# Nanobody variants against TusB

The target is the sulfurtransferase complex subunit TusB from Oceanospirillales.

Target sequence: MTTLHTINKPSQSSPALSYAQSALLPGDTLLFIEDGVFSLIENSQSCDIIKTLHDQHAITALLPDVRARGLNNRLPEWVTLVDYDRFVELTETHAKTLSWT

Starting nanobody, numbered sequentially along the chain: DVQLVESGGGLVQPGGSLRLSCAASGFTGSIYVMGWFRQAPGKEREFIGAIVWSSGSTYYAVSEKGRFTISRDNSKNTLYLQMNSLRPEDTAVYYCAAIFPISPVGGSGMLLYWGQGTLVTVSS

All structures and binding outcomes here are computed predictions, not measurements.

## Y59V

Binder Y59, in CDR2, rests against target P64 and Y84. Predicted affinity for the Y59V mutant goes down. The complex cannot be modelled with confidence, so the new contacts are unknown, but valine may be too short to replace the ring. The starting nanobody remains the working design.

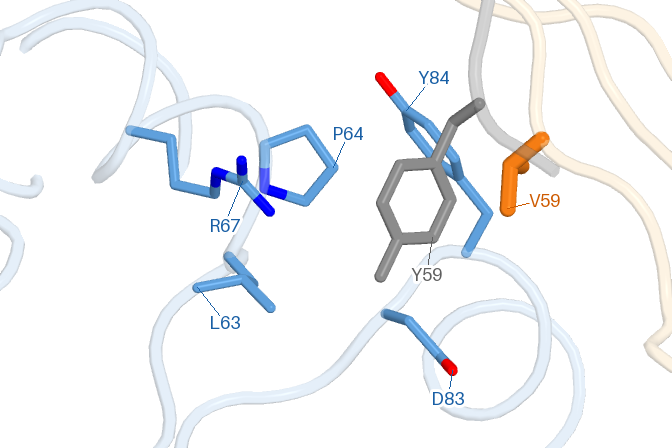
Y59V near target P64 and Y84, with the old side chain in gray, the new one in orange and target residues in blue. The close-ups each come from a single predicted structure, whose polar contacts are dashed; the text follows the consensus of the predictions, so the two can differ.

## Y32N

Binder Y32, in CDR1, lies against target E34 and F87. Modelled engagement of the target wanes with Y32N. No reliable pose emerges, and the edit is dropped. A small polar amide plausibly covers target F87 less well than an aromatic ring does.

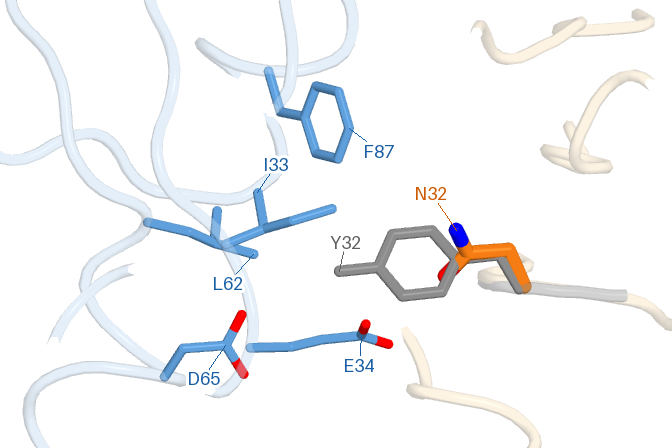
Y32N laid onto the earlier design's pose, near target E34 and F87.

## Y32R

This mutant puts a long, positively charged side chain where binder Y32 meets target E34 and F87. Y32R probably impairs binding. The binder's placement is again uncertain, and the nearby acidic residue does not appear sufficient to make arginine a good substitute. Tyrosine stays.

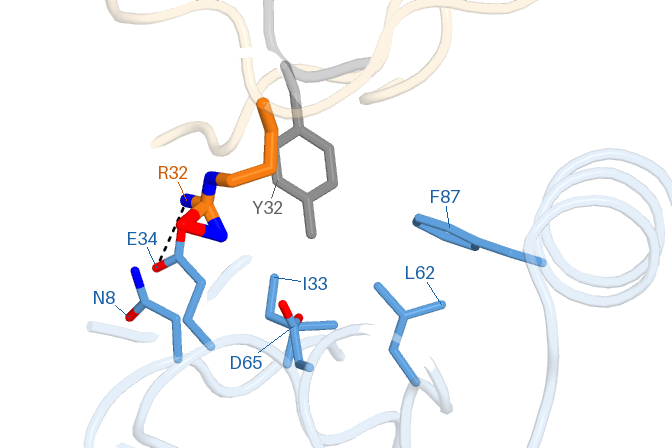
Y32R beside target E34, D65 and F87.

## Y32G + I99L

Binder Y32 and the CDR3 residue I99 both touch target F87. If the binder takes on Y32G + I99L, its engagement will likely be impaired. There is no dependable pose to inspect. Losing the ring is a plausible cause, although this mutant cannot separate the edits, and neither is kept.

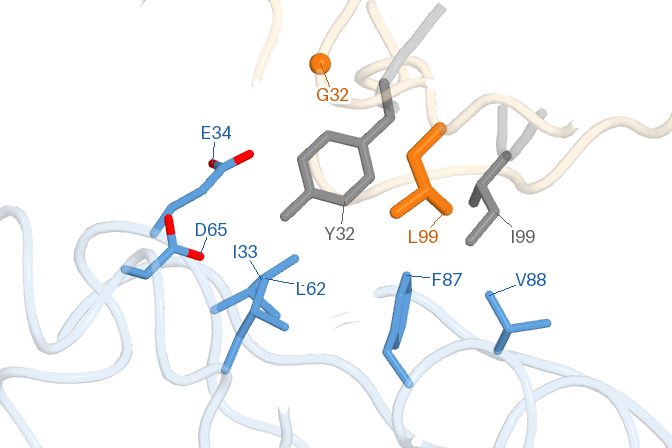
Y32G + I99L around target E34, F87 and V88.

## G109L

Binder G109, in CDR3, only grazes target T97, L98 and S99, which lie in a strand. G109L is predicted to make the binder far more potent than the working design.

The leucine itself only brushes target K96, T97 and L98, but its neighbours gain backbone-to-backbone hydrogen bonds: binder S108 with target S99, and binder M110 with target T97. Replacing flexible glycine may favor an extended backbone that pairs with the target strand. G109L is carried forward.

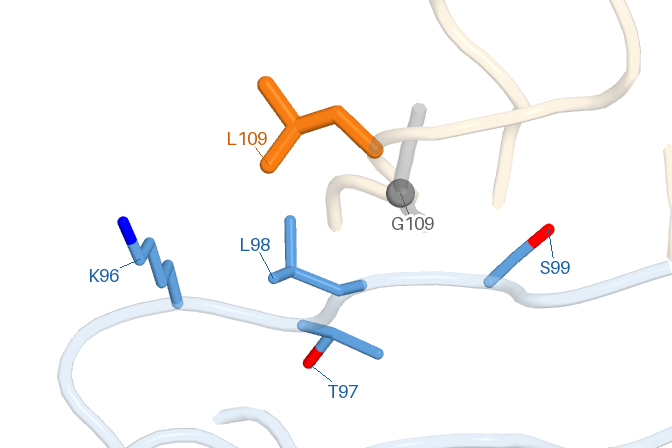
G109L alongside target K96, T97, L98 and S99.

## P104G + G107P

In CDR3, binder P104 has no steady target contact, while G107 skims target S99, W100 and T101. Predicted affinity for the P104G + G107P mutant goes up.

Binder P107 now packs against target L98 and W100, while G104 still has no steady partner. Proline may offer a nonpolar surface and stiffen the loop, and glycine may ease a turn, but their shares cannot be separated. Both edits join the working design.

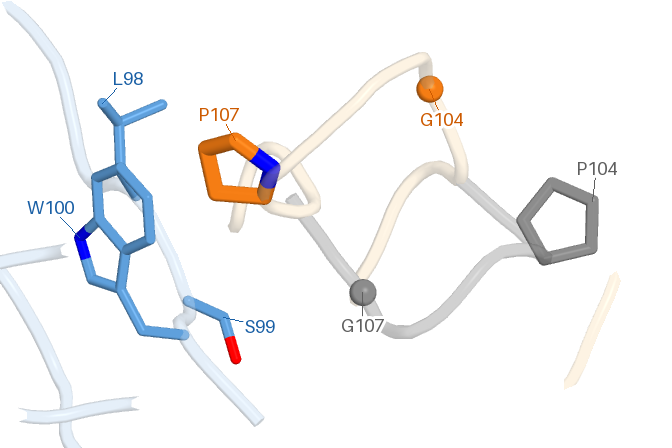
P104G + G107P with target L98, S99 and W100, the old binder laid onto the new pose.

## P101Y

Binder P101, also in CDR3, makes no lasting contact with the target. Computed engagement intensifies with P101Y.

The tyrosine rests on target S99. Elsewhere, binder Y32 picks up target I33, and binder M110 gains packing against target T6 and F87. The benefit could come from longer reach or from lifting proline's backbone restraint. The working design takes on P101Y.

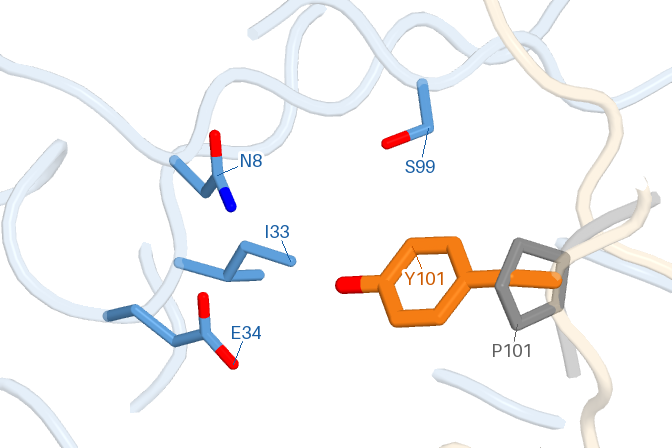
P101Y near target I33, E34 and S99.

## Y101Q

This edit exchanges the binder ring lying on target S99 for a flexible amide. Y101Q probably makes little difference to binding.

Glutamine hydrogen-bonds to target S99. Binder Y32 trades packing on target I33 for a hydrogen bond to target E34, binder W114 gains packing on target E92, and binder M110 loses target T6 and F87. These changes may offset one another. The working design keeps Y101.

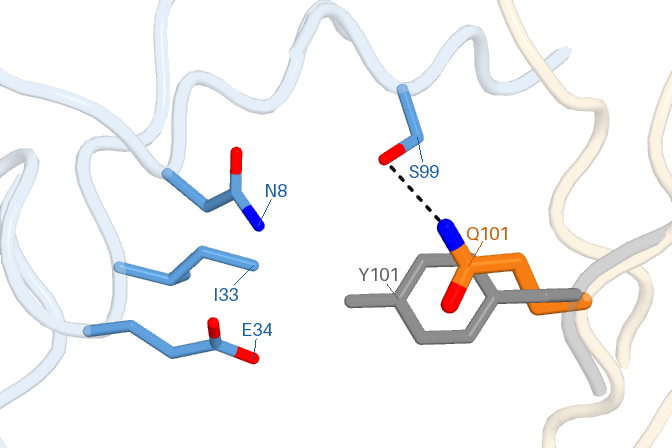
Y101Q near target N8, E34 and S99.

## Y32N revisited

Binder Y32 now sits against target I33 and F87. If this working design takes on Y32N, its engagement will likely be impaired. Asparagine scarcely reaches target E34 and F87, which supports the idea that this nonpolar patch needs a broad ring. Y32 is retained.

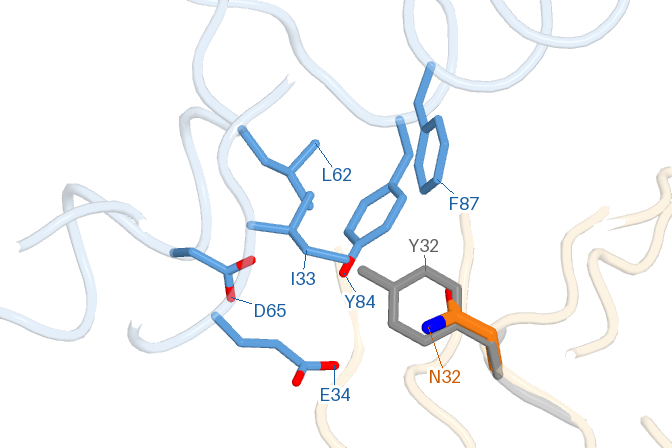
Y32N among target I33, E34 and F87.

## I99L

Binder I99 contacts target F87, and this time it changes alone. I99L is expected to leave the binder about as potent as the working design.

Leucine still meets target F87, although binder M110 loses packing on target T6 and S99. Either aliphatic shape seems adequate, which points to Y32G as the likelier liability in the earlier pair, albeit on a different background. I99 stays.

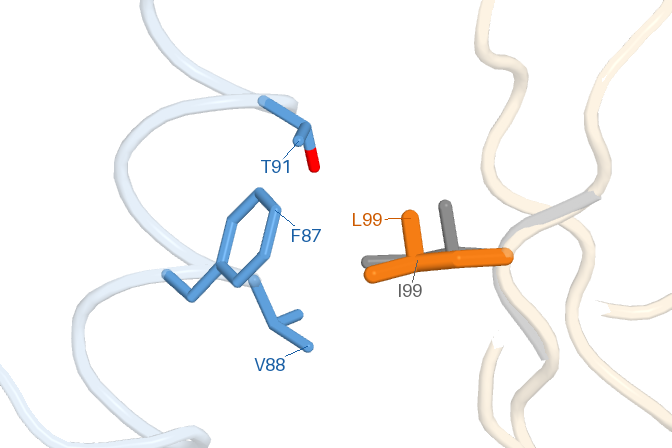
I99L beside target F87, V88 and T91.

## L109W

Binder L109 makes only glancing contact with target T97 and L98. Predicted affinity for the L109W mutant stays about the same. Tryptophan packs against target K96 and L98, but extra side-chain contact here apparently adds little. The working design keeps L109.

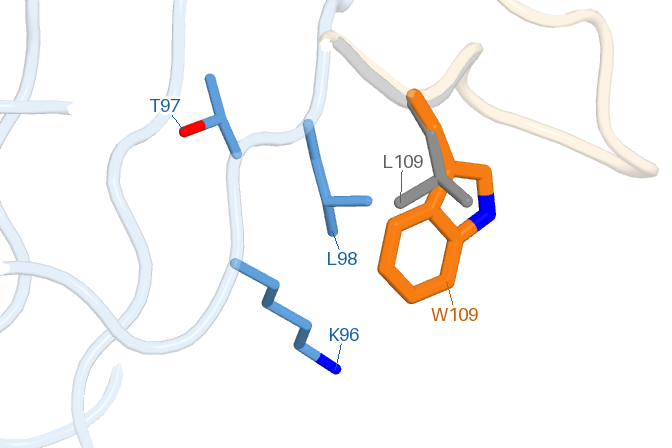
L109W alongside target K96, T97 and L98.

## Y101R

Here arginine replaces binder Y101, which leans on target S99. Modelled engagement by the Y101R mutant persists essentially unchanged.

Arginine forms a salt bridge with target E34, while binder M110 loses target T6 and F87. Tyrosine, glutamine and arginine fare alike through different contacts, suggesting that replacing proline matters more than any particular interaction. Y101 remains.

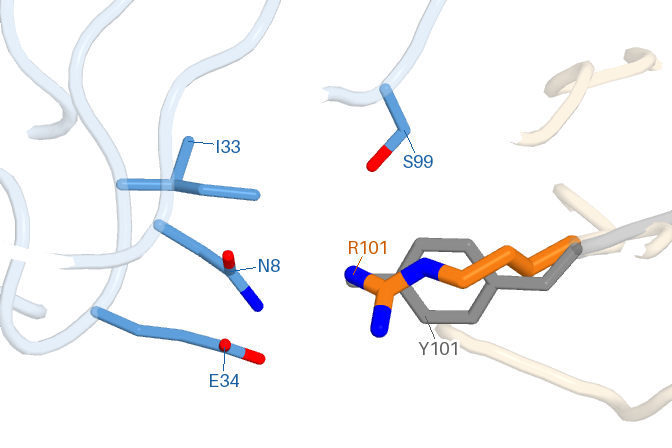
Y101R near target E34 and S99.

## Y32V + L109I

Binder Y32 covers target I33 and F87, while binder L109 lightly touches target T97 and L98. Y32V + L109I is predicted to impair binding severely.

Valine has no steady target contact, whereas isoleucine keeps leucine's light touch. The lost ring is the likelier cause, though a cost from isoleucine's branching near the backbone cannot be excluded. Neither edit is kept.

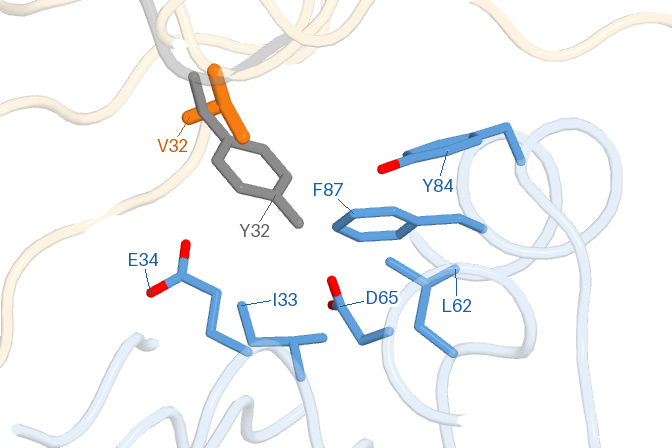
Y32V among target I33, E34 and F87.

## L109Q + L112Y

Binder L109 skims target T97 and L98, and L112, also in CDR3, nestles against target V88, T91 and E92 on a helix. If the binder takes on L109Q + L112Y, its engagement will likely be greatly impaired.

Glutamine keeps the same faint contacts. Tyrosine touches target V88 and E92 but loses T91, so its ring may fit the helix poorly. Neither edit is tested alone, and both are dropped.

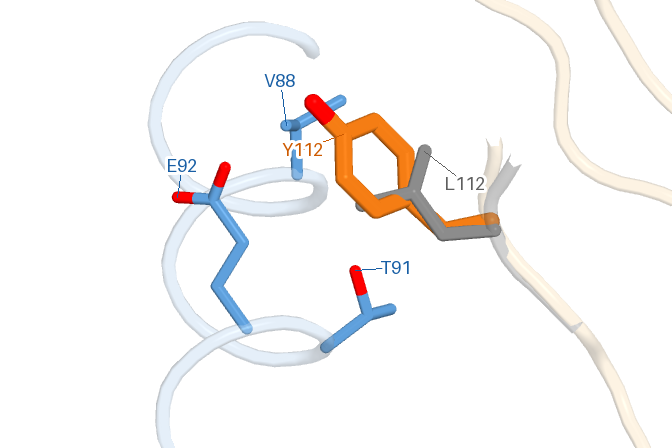
L112Y against target V88, T91 and E92.

## L109D

This edit places a negative charge where binder L109 brushes target T97 and L98. L109D is expected to leave binding potency about level with the working design.

Aspartate only grazes target K96, T97 and L98. Similar results for leucine, tryptophan and aspartate fit a mainly backbone role for this position. L109 stays.

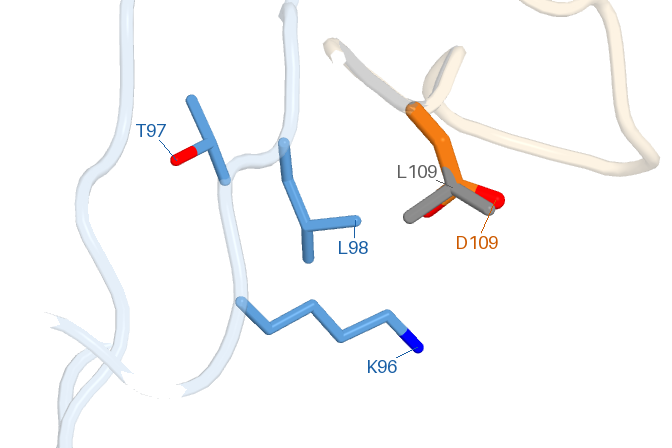
L109D alongside target K96, T97 and L98.

## Y59F

In the working design, binder Y59 touches target P64, D83 and Y84. Predicted affinity for the Y59F mutant is about unchanged. Phenylalanine keeps target P64 and Y84 and loses D83, so the hydroxyl appears dispensable. The edit is not carried forward.

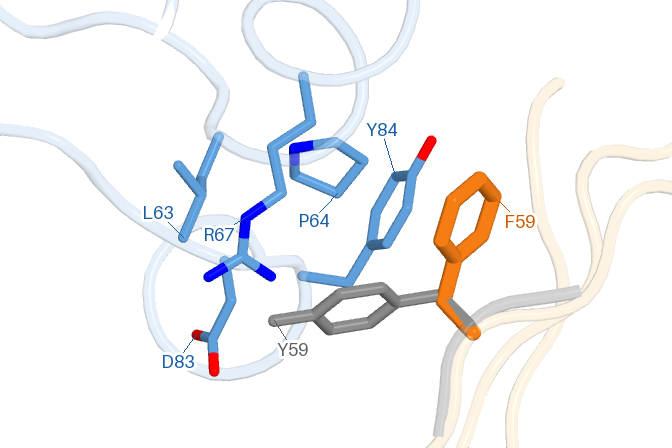
Y59F near target P64, D83 and Y84.

## Y59N + S108N

Binder Y59 lies on target P64, D83 and Y84, while binder S108 in CDR3 pairs its backbone with target S99. Computed engagement by the Y59N + S108N mutant holds roughly steady.

Binder N59 still reaches target P64 and Y84, and binder N108 keeps the backbone hydrogen bond, which needs no particular side chain. The contacts do not explain why asparagine passes at 59 when valine does not; the remodelled CDR3 or the second edit may compensate. The working design is unchanged.

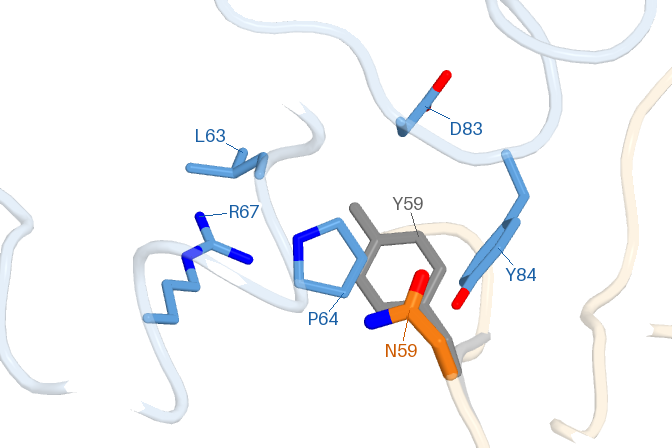
Y59N near target P64, D83 and Y84.

## The final design and what TusB wants

The best design carries P101Y + P104G + G107P + G109L and is predicted to bind far better than the start.

Final sequence: DVQLVESGGGLVQPGGSLRLSCAASGFTGSIYVMGWFRQAPGKEREFIGAIVWSSGSTYYAVSEKGRFTISRDNSKNTLYLQMNSLRPEDTAVYYCAAIFYISGVGPSLMLLYWGQGTLVTVSS

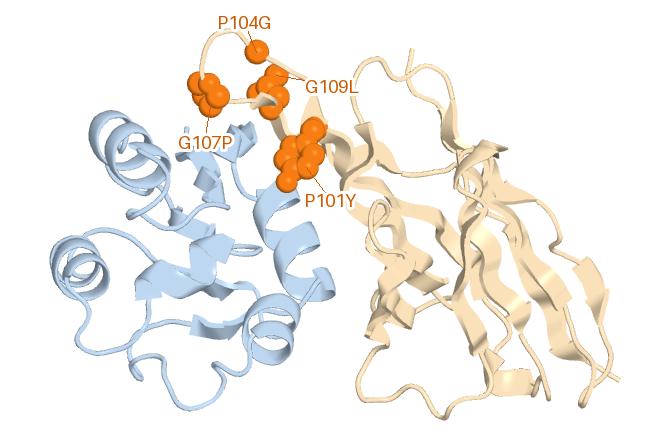
The final complex, with the target in pale blue, the binder in pale orange and side chains that differ from the start as orange spheres.

The predictions favor a CDR3 that pairs with the target strand, through the backbones of binder 108 and 110 with target S99 and T97. Binder 109 does well as leucine, tryptophan or aspartate, and 101 as tyrosine, glutamine or arginine. Binder P107, tested only together with G104, adds packing on target L98 and W100.

Around target F87, the models favor an aromatic ring at binder 32 and isoleucine or leucine at 99. Binder L112 fits against target V88, T91 and E92, while 59 covers target P64 and Y84 equally well as tyrosine or phenylalanine. Several unvaried binder residues complete the modelled interface: V33, F47 and A50 surround target Y84, F37 and W114 meet target V88, and R45 forms a salt bridge with target E92.

The predictions argue against glycine at binder 109, proline at 101, small residues or arginine at 32, and valine at 59, at least in the starting background. Tyrosine at 112 is probably also best avoided, though that evidence comes from a paired edit.